Nanobody design against the sulfur reduction protein DsrE

The target is DsrE, a sulfur reduction protein from Pseudomonadota, and the sequence used may be a single domain of it. The site spans helices, strands and loops, mixing hydrophobic side chains with polar groups and exposed backbone. The binder is a 118-residue nanobody. All structures and binding effects described here come from prediction, not from laboratory tests.

Target sequence: MRLCLLINPTDHWQHAVKYAHQLAMATEDKHQLIGVFFYGTAANIITDSQEQSKWQSLAKTPLYICRTMMDDFKLSDESLEQAFTVIGMAPWIGLMEQADRIVEII

Starting nanobody: QVQLVESGGGLVQAGGSLRLSCVVSGSVSNVLGLGWYRQAPGKQRELVAAILPFDIIDYVDSVKGRFTISKDNAKKTVYLQMNSLKPEDTADYFCNLKLGGLIPISVWGQGTQVTVSS

Modelled complex:
Amino acid sequence: MRLCLLINPTDHWQHAVKYAHQLAMATEDKHQLIGVFFYGTAANIITDSQEQSKWQSLAKTPLYICRTMMDDFKLSDESLEQAFTVIGMAPWIGLMEQADRIVEII
Amino acid sequence: QVQLVESGGGLVQAGGSLRLSCVVSGSVSNVLGLGWYRQAPGKQRELVAAILPFDIIDYVDSVKGRFTISKDNAKKTVYLQMNSLKPEDTADYFCNLKLGGLIPISVWGQGTQVTVSS
């Protein structure tokens, strides 16, 4: 089954991101995670090197940070780990169209 | 080892065109993405264009309609066709390949300079 994870926190972004990481680790071998998208305040993962390092353990899973959120929050990708790619909303919508399920983590 | 070699950069007048090539050598597996980045003097490196899974393509807004990314799997080559070039496109252009695996890595080429004169 092809899955997309959309991380779109409504409260503390670290809680949503940490939960999403646990879910991704539990599902990566059973399903194809075609992408994880750090949207809304989850884009702040770019400022948290410890959390970025945890996500790099996902060997098969593309990791995407929303370009619009980076621009809106004036975040710098200078310290962004190489496993992450900054993309726009249009290509993310394209990836979601390839998924059987979209799991939103709030 | 995996190596990326860019070519096709140079000096061109505004309104002109260039085609960048990036040849991938070595054995590759578990490709998570490939693309072109650029870095102008005093600026951060930015994504220009990427080929994501399912051949979904991302472009930065400033190049939409002018640049086209493509690939030729048989030649293990990634291209960037750059049309209607502007002075603000002046930068070092880098090919990038993201590989998954036990230790995910990002592979970069040496870069090729594009200079657009007004």
């Amino acid at each position: 089954m092809r899955l997309c994870l959309l991380i779109n926190p409504t409260d503390h972004w670290q809680h949503a991101v940490k939960y999403a990481h646990q879910l991704a680790m539990a599902t990566e071998d059973k399903h194809q995670l075609i992408g994880v998208f750090f949207y809304g305040t989850a884009a702040n993962i770019i400022t948290d090197s410890q959390e970025q390092s945890k996500w790099q353990s996902l060997a098969k899973t593309p990791l995407y940070i929303c370009r619009t959120m980076m621009d809106d929050f004036k975040l710098s990708d200078e310290s962004l780990e190489q496993a992450f790619t900054v993309i726009g909303m249009a290509p993310w919508i394209g990836l979601m169209e390839q998924a059987d399920r979209i799991v939103e983590i709030i | 080892q995996v190596q990326l070699v860019e070519s096709g950069g140079g000096l061109v007048q505004a309104g002109g065109s260039l085609r960048l090539s990036c040849v991938v050598s070595g054995s590759v597996s578990n490709v998570l993405g490939l693309g072109w980045y650029r870095q102008a003097p005093g600026k951060q490196r930015e994504l220009v264009a990427a080929i994501l899974p399912f051949d979904i393509i991302d472009y930065v807004d400033s190049v939409k309609g002018r640049f086209t990314i493509s690939k030729d799997n048989a030649k293990k080559t990634v291209y960037l066709q750059m049309n209607s070039l502007k002075p603000e496109d002046t930068a070092d252009y880098f090919c990038n390949l993201k590989l998954g695996g036990l230790i995910p890595i990002s592979v970069w080429g040496q870069g090729t300079q594009v200079t657009v004169s007004s």

Numbering is sequential along each chain, with no antibody scheme. At the start, the nanobody's CDR2 lies against target I87, P91 and L95 and pairs with R67. CDR3 reaches target A59 and Q82, while framework Q44 and W108 hydrogen-bond to target S76 and Q82, respectively. Mutations are always in the nanobody, and each design is built from and compared with the incumbent, the best design so far.

The first design changes P to Q at position 53 in CDR2 and G to P at position 101 in CDR3. P53 rests on target L95, and G101 makes a backbone hydrogen bond with target A59. The predicted effect is strongly negative, and no reliable pose emerges. Proline has no backbone NH and restricts loop shape, which could disrupt the A59 bond, but either mutation may be responsible.

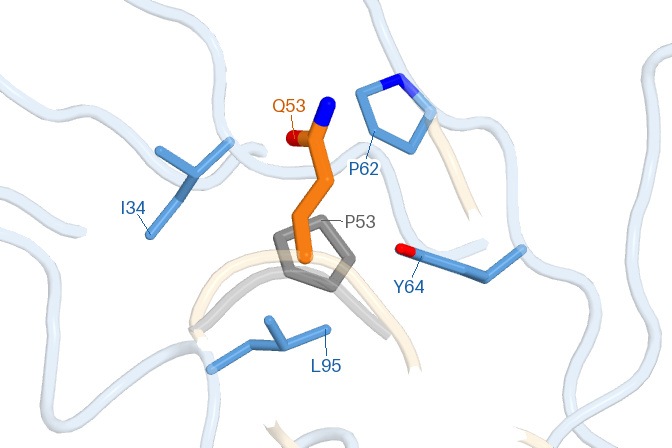
P to Q at position 53, overlaid on the incumbent's pose near target P62, Y64 and L95, with the old side chain gray, the new one orange and target residues blue. These views use one predicted model apiece and draw its polar contacts as dashes; the text follows the consensus of the predictions, so the two can differ.

The next design pairs F to Y at position 54 with D to L at position 58, both in CDR2. F54 sits against target R2, I34 and Q98; D58 forms a salt bridge with target R67 and touches I87 and P91. Computed binding goes down sharply, leaving the nanobody's placement uncertain. Leucine cannot make the salt bridge, though the pair does not reveal what each mutation costs.

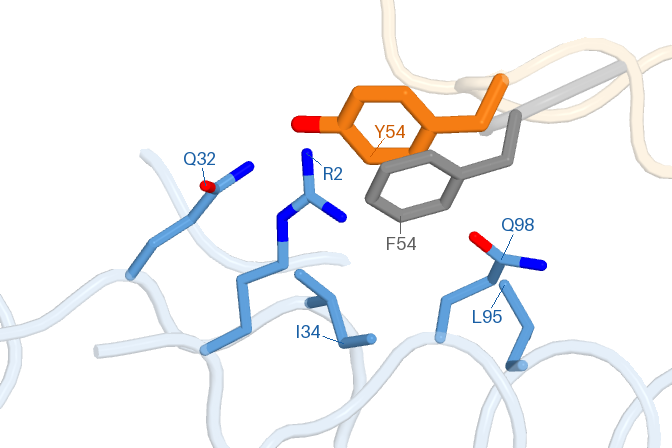
F to Y at position 54, overlaid on the incumbent's pose near target R2, I34 and Q98.

F to Y at position 54 is then combined with K to L at position 98 in CDR3, where the lysine hydrogen-bonds to the backbone of target Q82. This design comes out far behind in the prediction, with no dependable pose. Leucine lacks a side-chain donor, a plausible cost that is confounded here with the tyrosine.

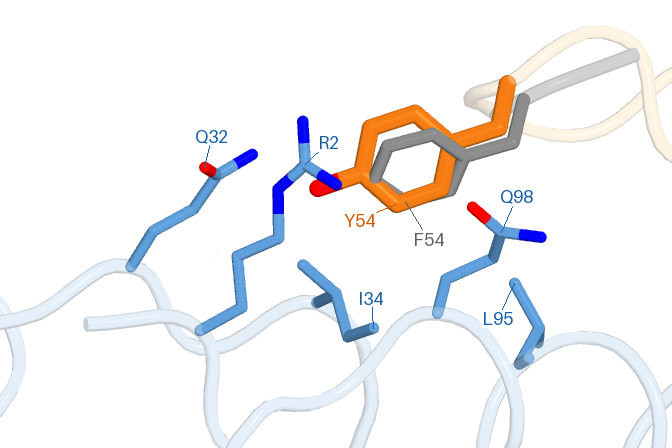
F to Y at position 54, overlaid on the incumbent's pose beside target R2, Q32 and I34.

In CDR1, G to L at position 33 adds a side chain where the glycine has no consistent target contact. The mutation is predicted to be strongly deleterious, and the complex is no longer modelled with confidence. Added bulk or reduced flexibility may disturb the loop as it stands in this design.

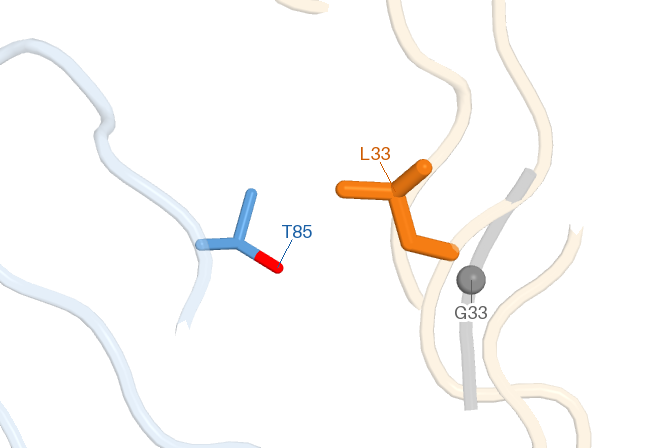
G to L at position 33, overlaid on the incumbent's pose near target T85.

L to W at position 102 enlarges a CDR3 residue that only grazes target A59. Computed binding falls steeply, and no trustworthy pose remains. A large aromatic ring may be hard to accommodate at this edge of the site, but no contacts are available to confirm that.

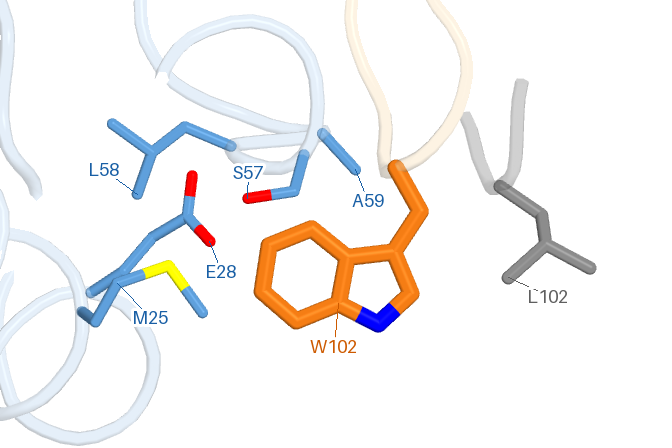
L to W at position 102, overlaid on the incumbent's pose near target S57, L58 and A59.

K to T at position 98 replaces the lysine that reaches the backbone of target Q82. The predicted effect is strongly negative, with the binding mode unresolved. Threonine can donate a hydrogen bond but is much shorter and uncharged, suggesting that the position needs lysine's reach, its charge or both.

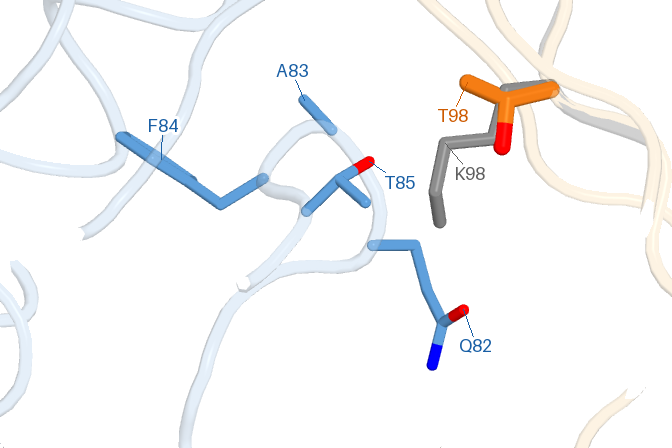
K to T at position 98, overlaid on the incumbent's pose near target Q82, F84 and T85.

D to L at position 58, now alone, exchanges the partner of target R67 for a nonpolar residue of similar size. The design lands far behind in the prediction and yields no convincing pose. Although target I87 and P91 are hydrophobic neighbors, packing against them apparently cannot replace the charge pair.

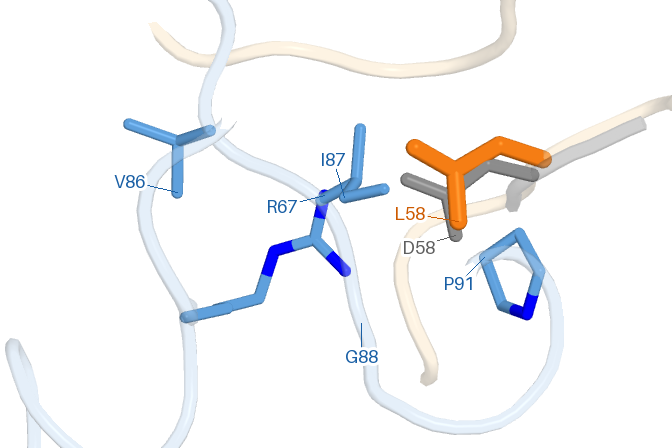
D to L at position 58, overlaid on the incumbent's pose near target R67, I87 and P91.

F to Y at position 54, also alone, adds a hydroxyl to the ring lying against target R2, I34 and Q98. It is predicted to be highly deleterious, and the pose becomes unreliable. The ring may fit too closely to admit another atom, or the hydroxyl may be buried without a partner. This mutation could by itself account for the losses of both earlier pairs containing it.

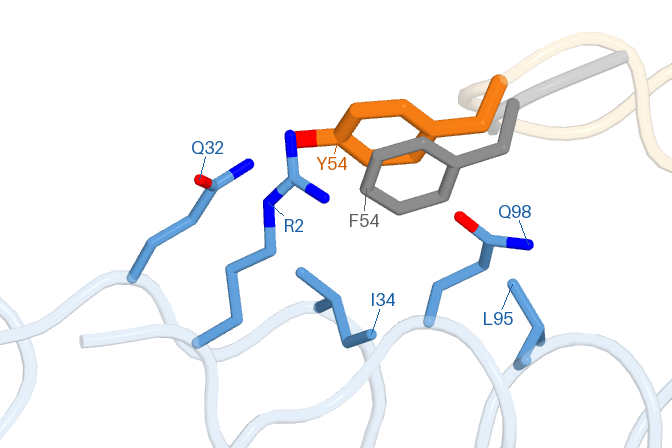
F to Y at position 54, overlaid on the incumbent's pose near target I34, L95 and Q98.

L to E at position 102 puts a negative charge in place of the leucine skimming target A59. Computed binding goes up sharply, and this design becomes the incumbent. The glutamate likewise only brushes A59, while nanobody L52 gains a contact with target Y64. These contacts do not explain so large a gain. Together with the tryptophan result, it suggests that this peripheral position suits a solvent-friendly residue better than a hydrophobic one. E102 is carried forward.

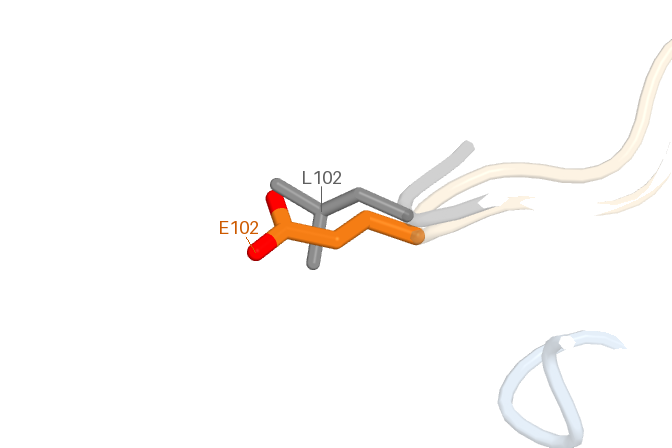
L to E at position 102, with no target residue near enough to be drawn.

The following design changes L to S at position 32 in CDR1 and S to N at position 106 in CDR3. L32 leans on target K60 and P62, and S106 touches and hydrogen-bonds to target Q82. The predicted effect is negative. S32 makes only glancing contact with target Y64, and N106 bonds to the backbone of Q82. The bond from nanobody W108 to Q82 disappears, as does the packing of L52 on target Y64 and of P53 on target L95. Lost bulk at 32 and rearranged bonding around Q82 could both contribute.

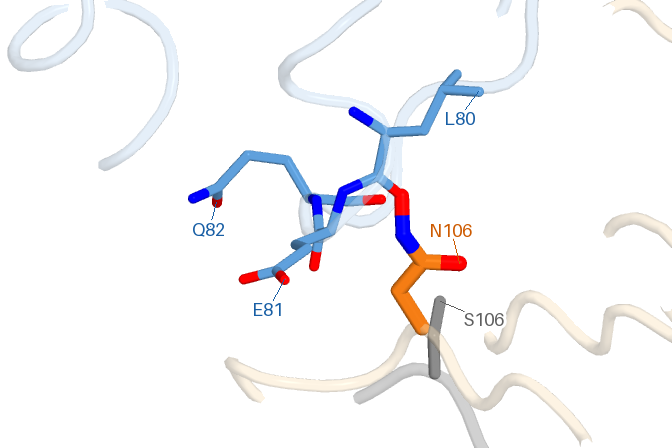
S to N at position 106, near target L80, E81 and Q82.

F to H at position 54 comes with G to E at position 101, altering the ring beside target R2, I34 and Q98 and the glycine bonded to target A59. In the prediction the pair falls far behind, without a credible pose. Histidine is more polar than phenylalanine, and glutamate may not tolerate the glycine's backbone shape, but the effects cannot be separated.

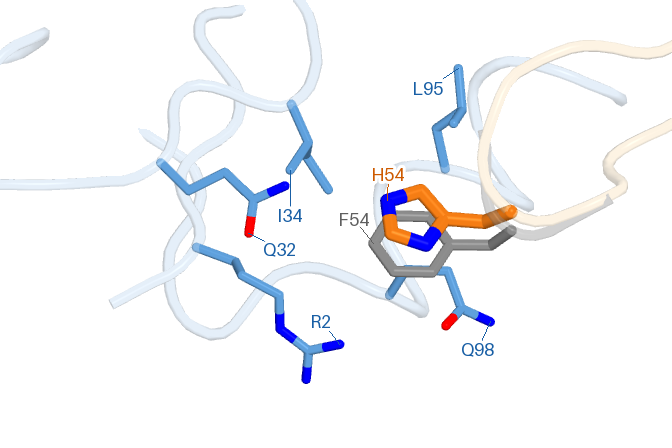
F to H at position 54, near target R2, I34 and Q98.

Another design takes F to Q at position 54 and D to W at position 58. These replace the ring against target I34 and the aspartate paired with target R67, which in this incumbent also hydrogen-bonds to the backbone of target G88. Computed binding goes down. The nanobody adopts a different pose, with Q54 hydrogen-bonded to target N8 and W58 against target M89 and A90. Replacing both residues seems to release CDR2 from its original seat, and the new contacts do not compensate.

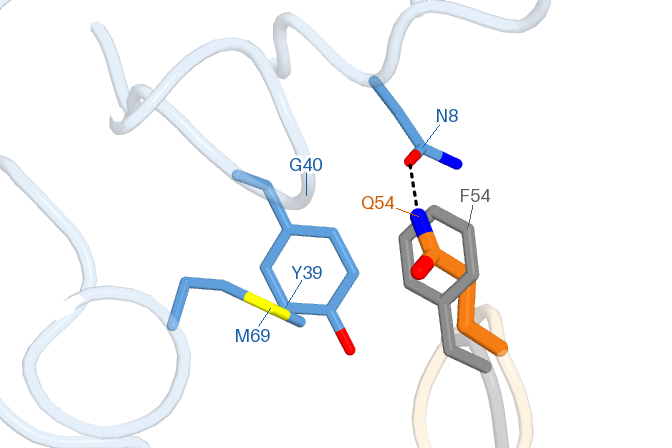
F to Q at position 54, with the incumbent overlaid on the new pose near target N8, Y39, G40 and M69.

F to T at position 54 is paired with P to T at position 104, a CDR3 proline resting on target Q56. The combination is predicted to be severely deleterious and gives no well-defined complex. Threonine probably covers too little of the surface around target I34, and losing proline may loosen CDR3, though neither mutation is isolated.

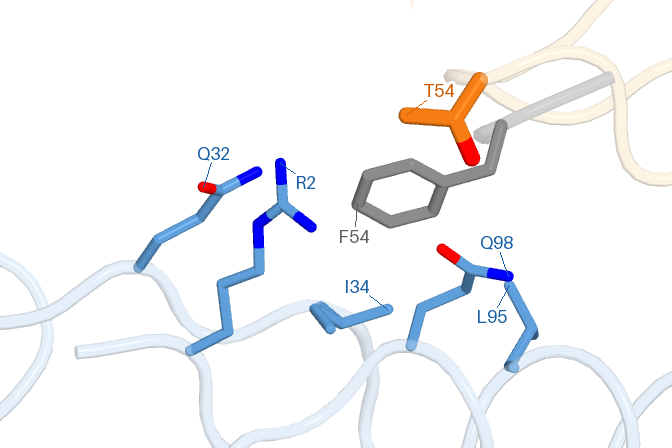
F to T at position 54, overlaid on the incumbent's pose near target R2, I34 and Q98.

K to V at position 98 swaps out a lysine that bonds to the backbone of target Q82 and, in this incumbent, also lies against target T85. Computed binding drops heavily, and the pose is again uncertain. Valine, like leucine and threonine, lacks the long, charged side chain that appears to matter here.

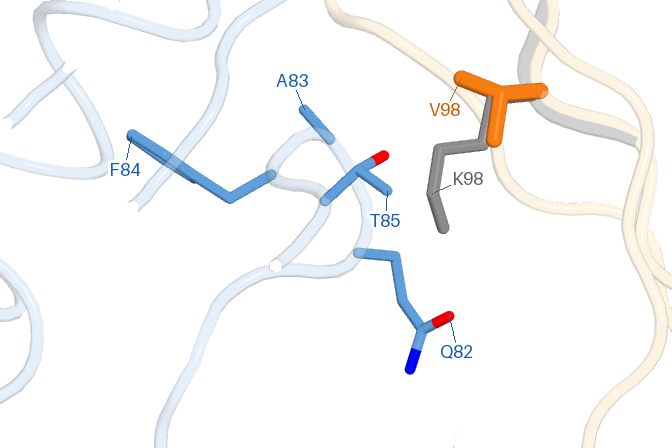
K to V at position 98, overlaid on the incumbent's pose near target Q82, F84 and T85.

D to I at position 58 and P to S at position 104 together replace the partner of target R67 and G88 and the proline on target Q56. The predicted effect is strongly negative, with no secure placement. Losing the salt bridge may be enough, as it seems to be with leucine, so the serine's share is unknown.

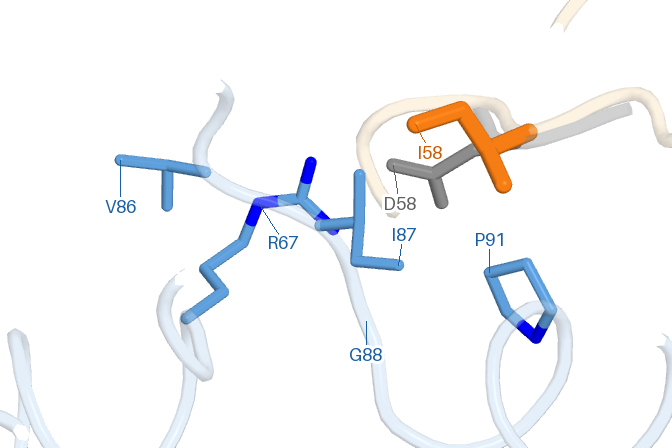
D to I at position 58, overlaid on the incumbent's pose near target R67, I87 and G88.

S to D at position 106 puts a carboxylate where the serine hydrogen-bonds to target Q82. The design comes out far behind in the prediction. D106 still touches Q82 but makes no hydrogen bond; nanobody W108 also loses its bond to Q82, and L32 leaves target K60. Both designs that replace S106 lose the W108 bond, suggesting that the small hydroxyl helps position Q82 for its other partner.

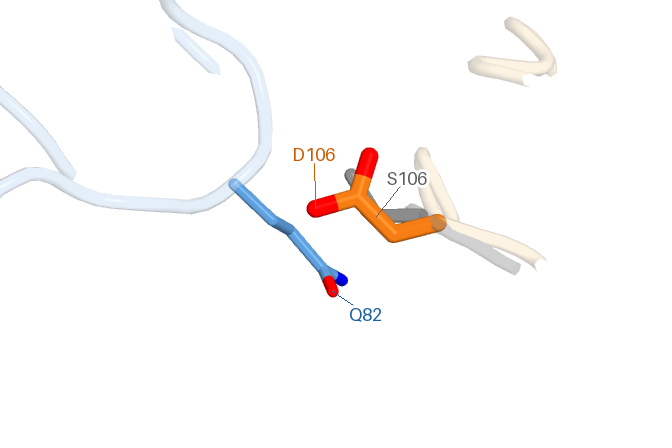
S to D at position 106, beside target Q82.

Two adjacent CDR1 mutations come next, L to Y at position 32 and G to L at position 33. L32 touches target K60 and P62, while G33 has no lasting contact. The pair is predicted to be beneficial and becomes the incumbent, keeping E102. Y32 hydrogen-bonds to the backbone of target K60 and lies against T61 and P62, and L33 meets target T85. Nanobody K98 gains hydrogen bonds to target T85 and the F84 backbone, and P104 gains contact with target A59. The contacts of nanobody L52 with target Y64 and of P53 with target L95 are lost.

The fuller CDR1 surface and added hydrogen bonds probably outweigh those losses. Yet leucine at 33 is strongly deleterious in the prediction for the starting nanobody, so its value seems to depend on context. Y32, E102 or both may accommodate it, and neither CDR1 mutation can be credited alone.

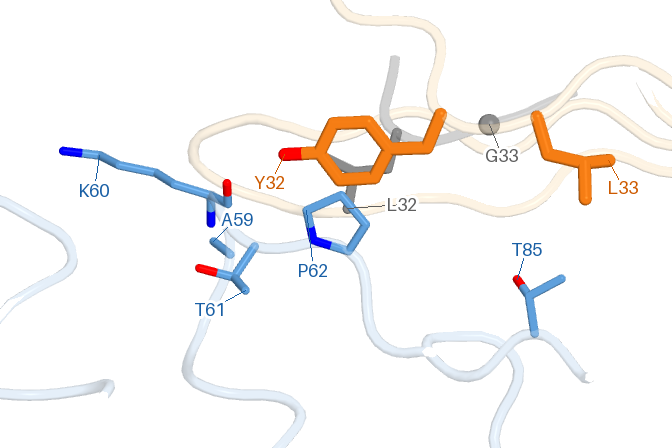
L to Y at position 32 and G to L at position 33, near target K60, T61, P62 and T85.

I to V at position 56 trims one carbon from a CDR2 residue seated against target P91, G94 and L95. Computed binding goes down sharply. V56 keeps P91 and L95 but no longer reaches G94. Elsewhere, the bonds from nanobody K98 to target T85 and from W108 to target Q82 vanish, and P104 trades target A59 for A83. The extra carbon probably fills the space over the helix glycine, and removing it may shift the whole interface.

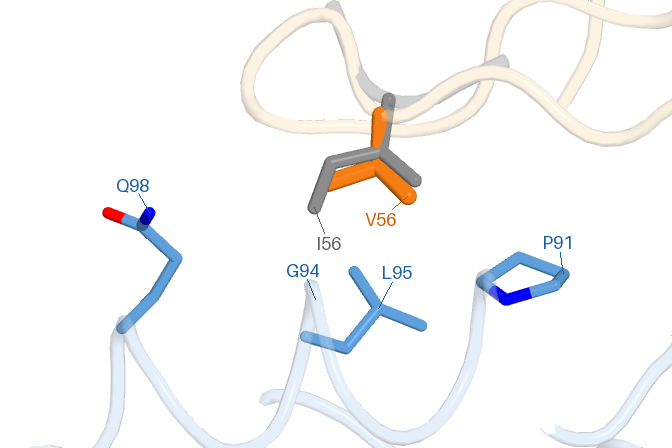
I to V at position 56, near target P91, G94, L95 and Q98.

The best design overall carries L to Y at position 32, G to L at position 33 and L to E at position 102. It comes out far ahead of the start in the prediction, and its interface is modelled with confidence.

Final nanobody: QVQLVESGGGLVQAGGSLRLSCVVSGSVSNVYLLGWYRQAPGKQRELVAAILPFDIIDYVDSVKGRFTISKDNAKKTVYLQMNSLKPEDTADYFCNLKLGGEIPISVWGQGTQVTVSS

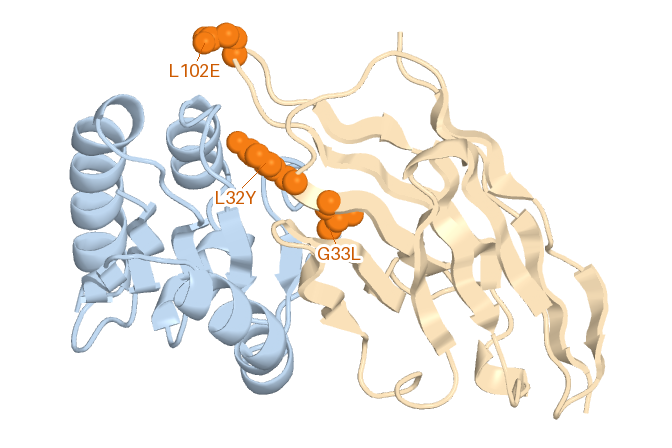
The whole final complex, with the target pale blue, the nanobody pale orange and the side chains that differ from the start as orange spheres.

Against this target, the predictions favor a closely fitted CDR2: phenylalanine at 54 against target R2, I34 and Q98, isoleucine at 56 over target P91, G94 and L95, and aspartate at 58 for target R67. Around target Q82, F84 and T85, they favor a long, charged donor at 98 and a small hydroxyl at 106, with framework W108 alongside. Tyrosine at 32 and leucine at 33 are favored as a pair in the presence of glutamate at 102, covering target K60 to P62 and T85. P53, G101 and P104 are reasonable to retain, although they are only ever changed in pairs. The predictions argue against even a conservative change to tyrosine at 54 or valine at 56, and against nonpolar residues at 58, short uncharged ones at 98, aspartate at 106 and a bulky hydrophobe at 102.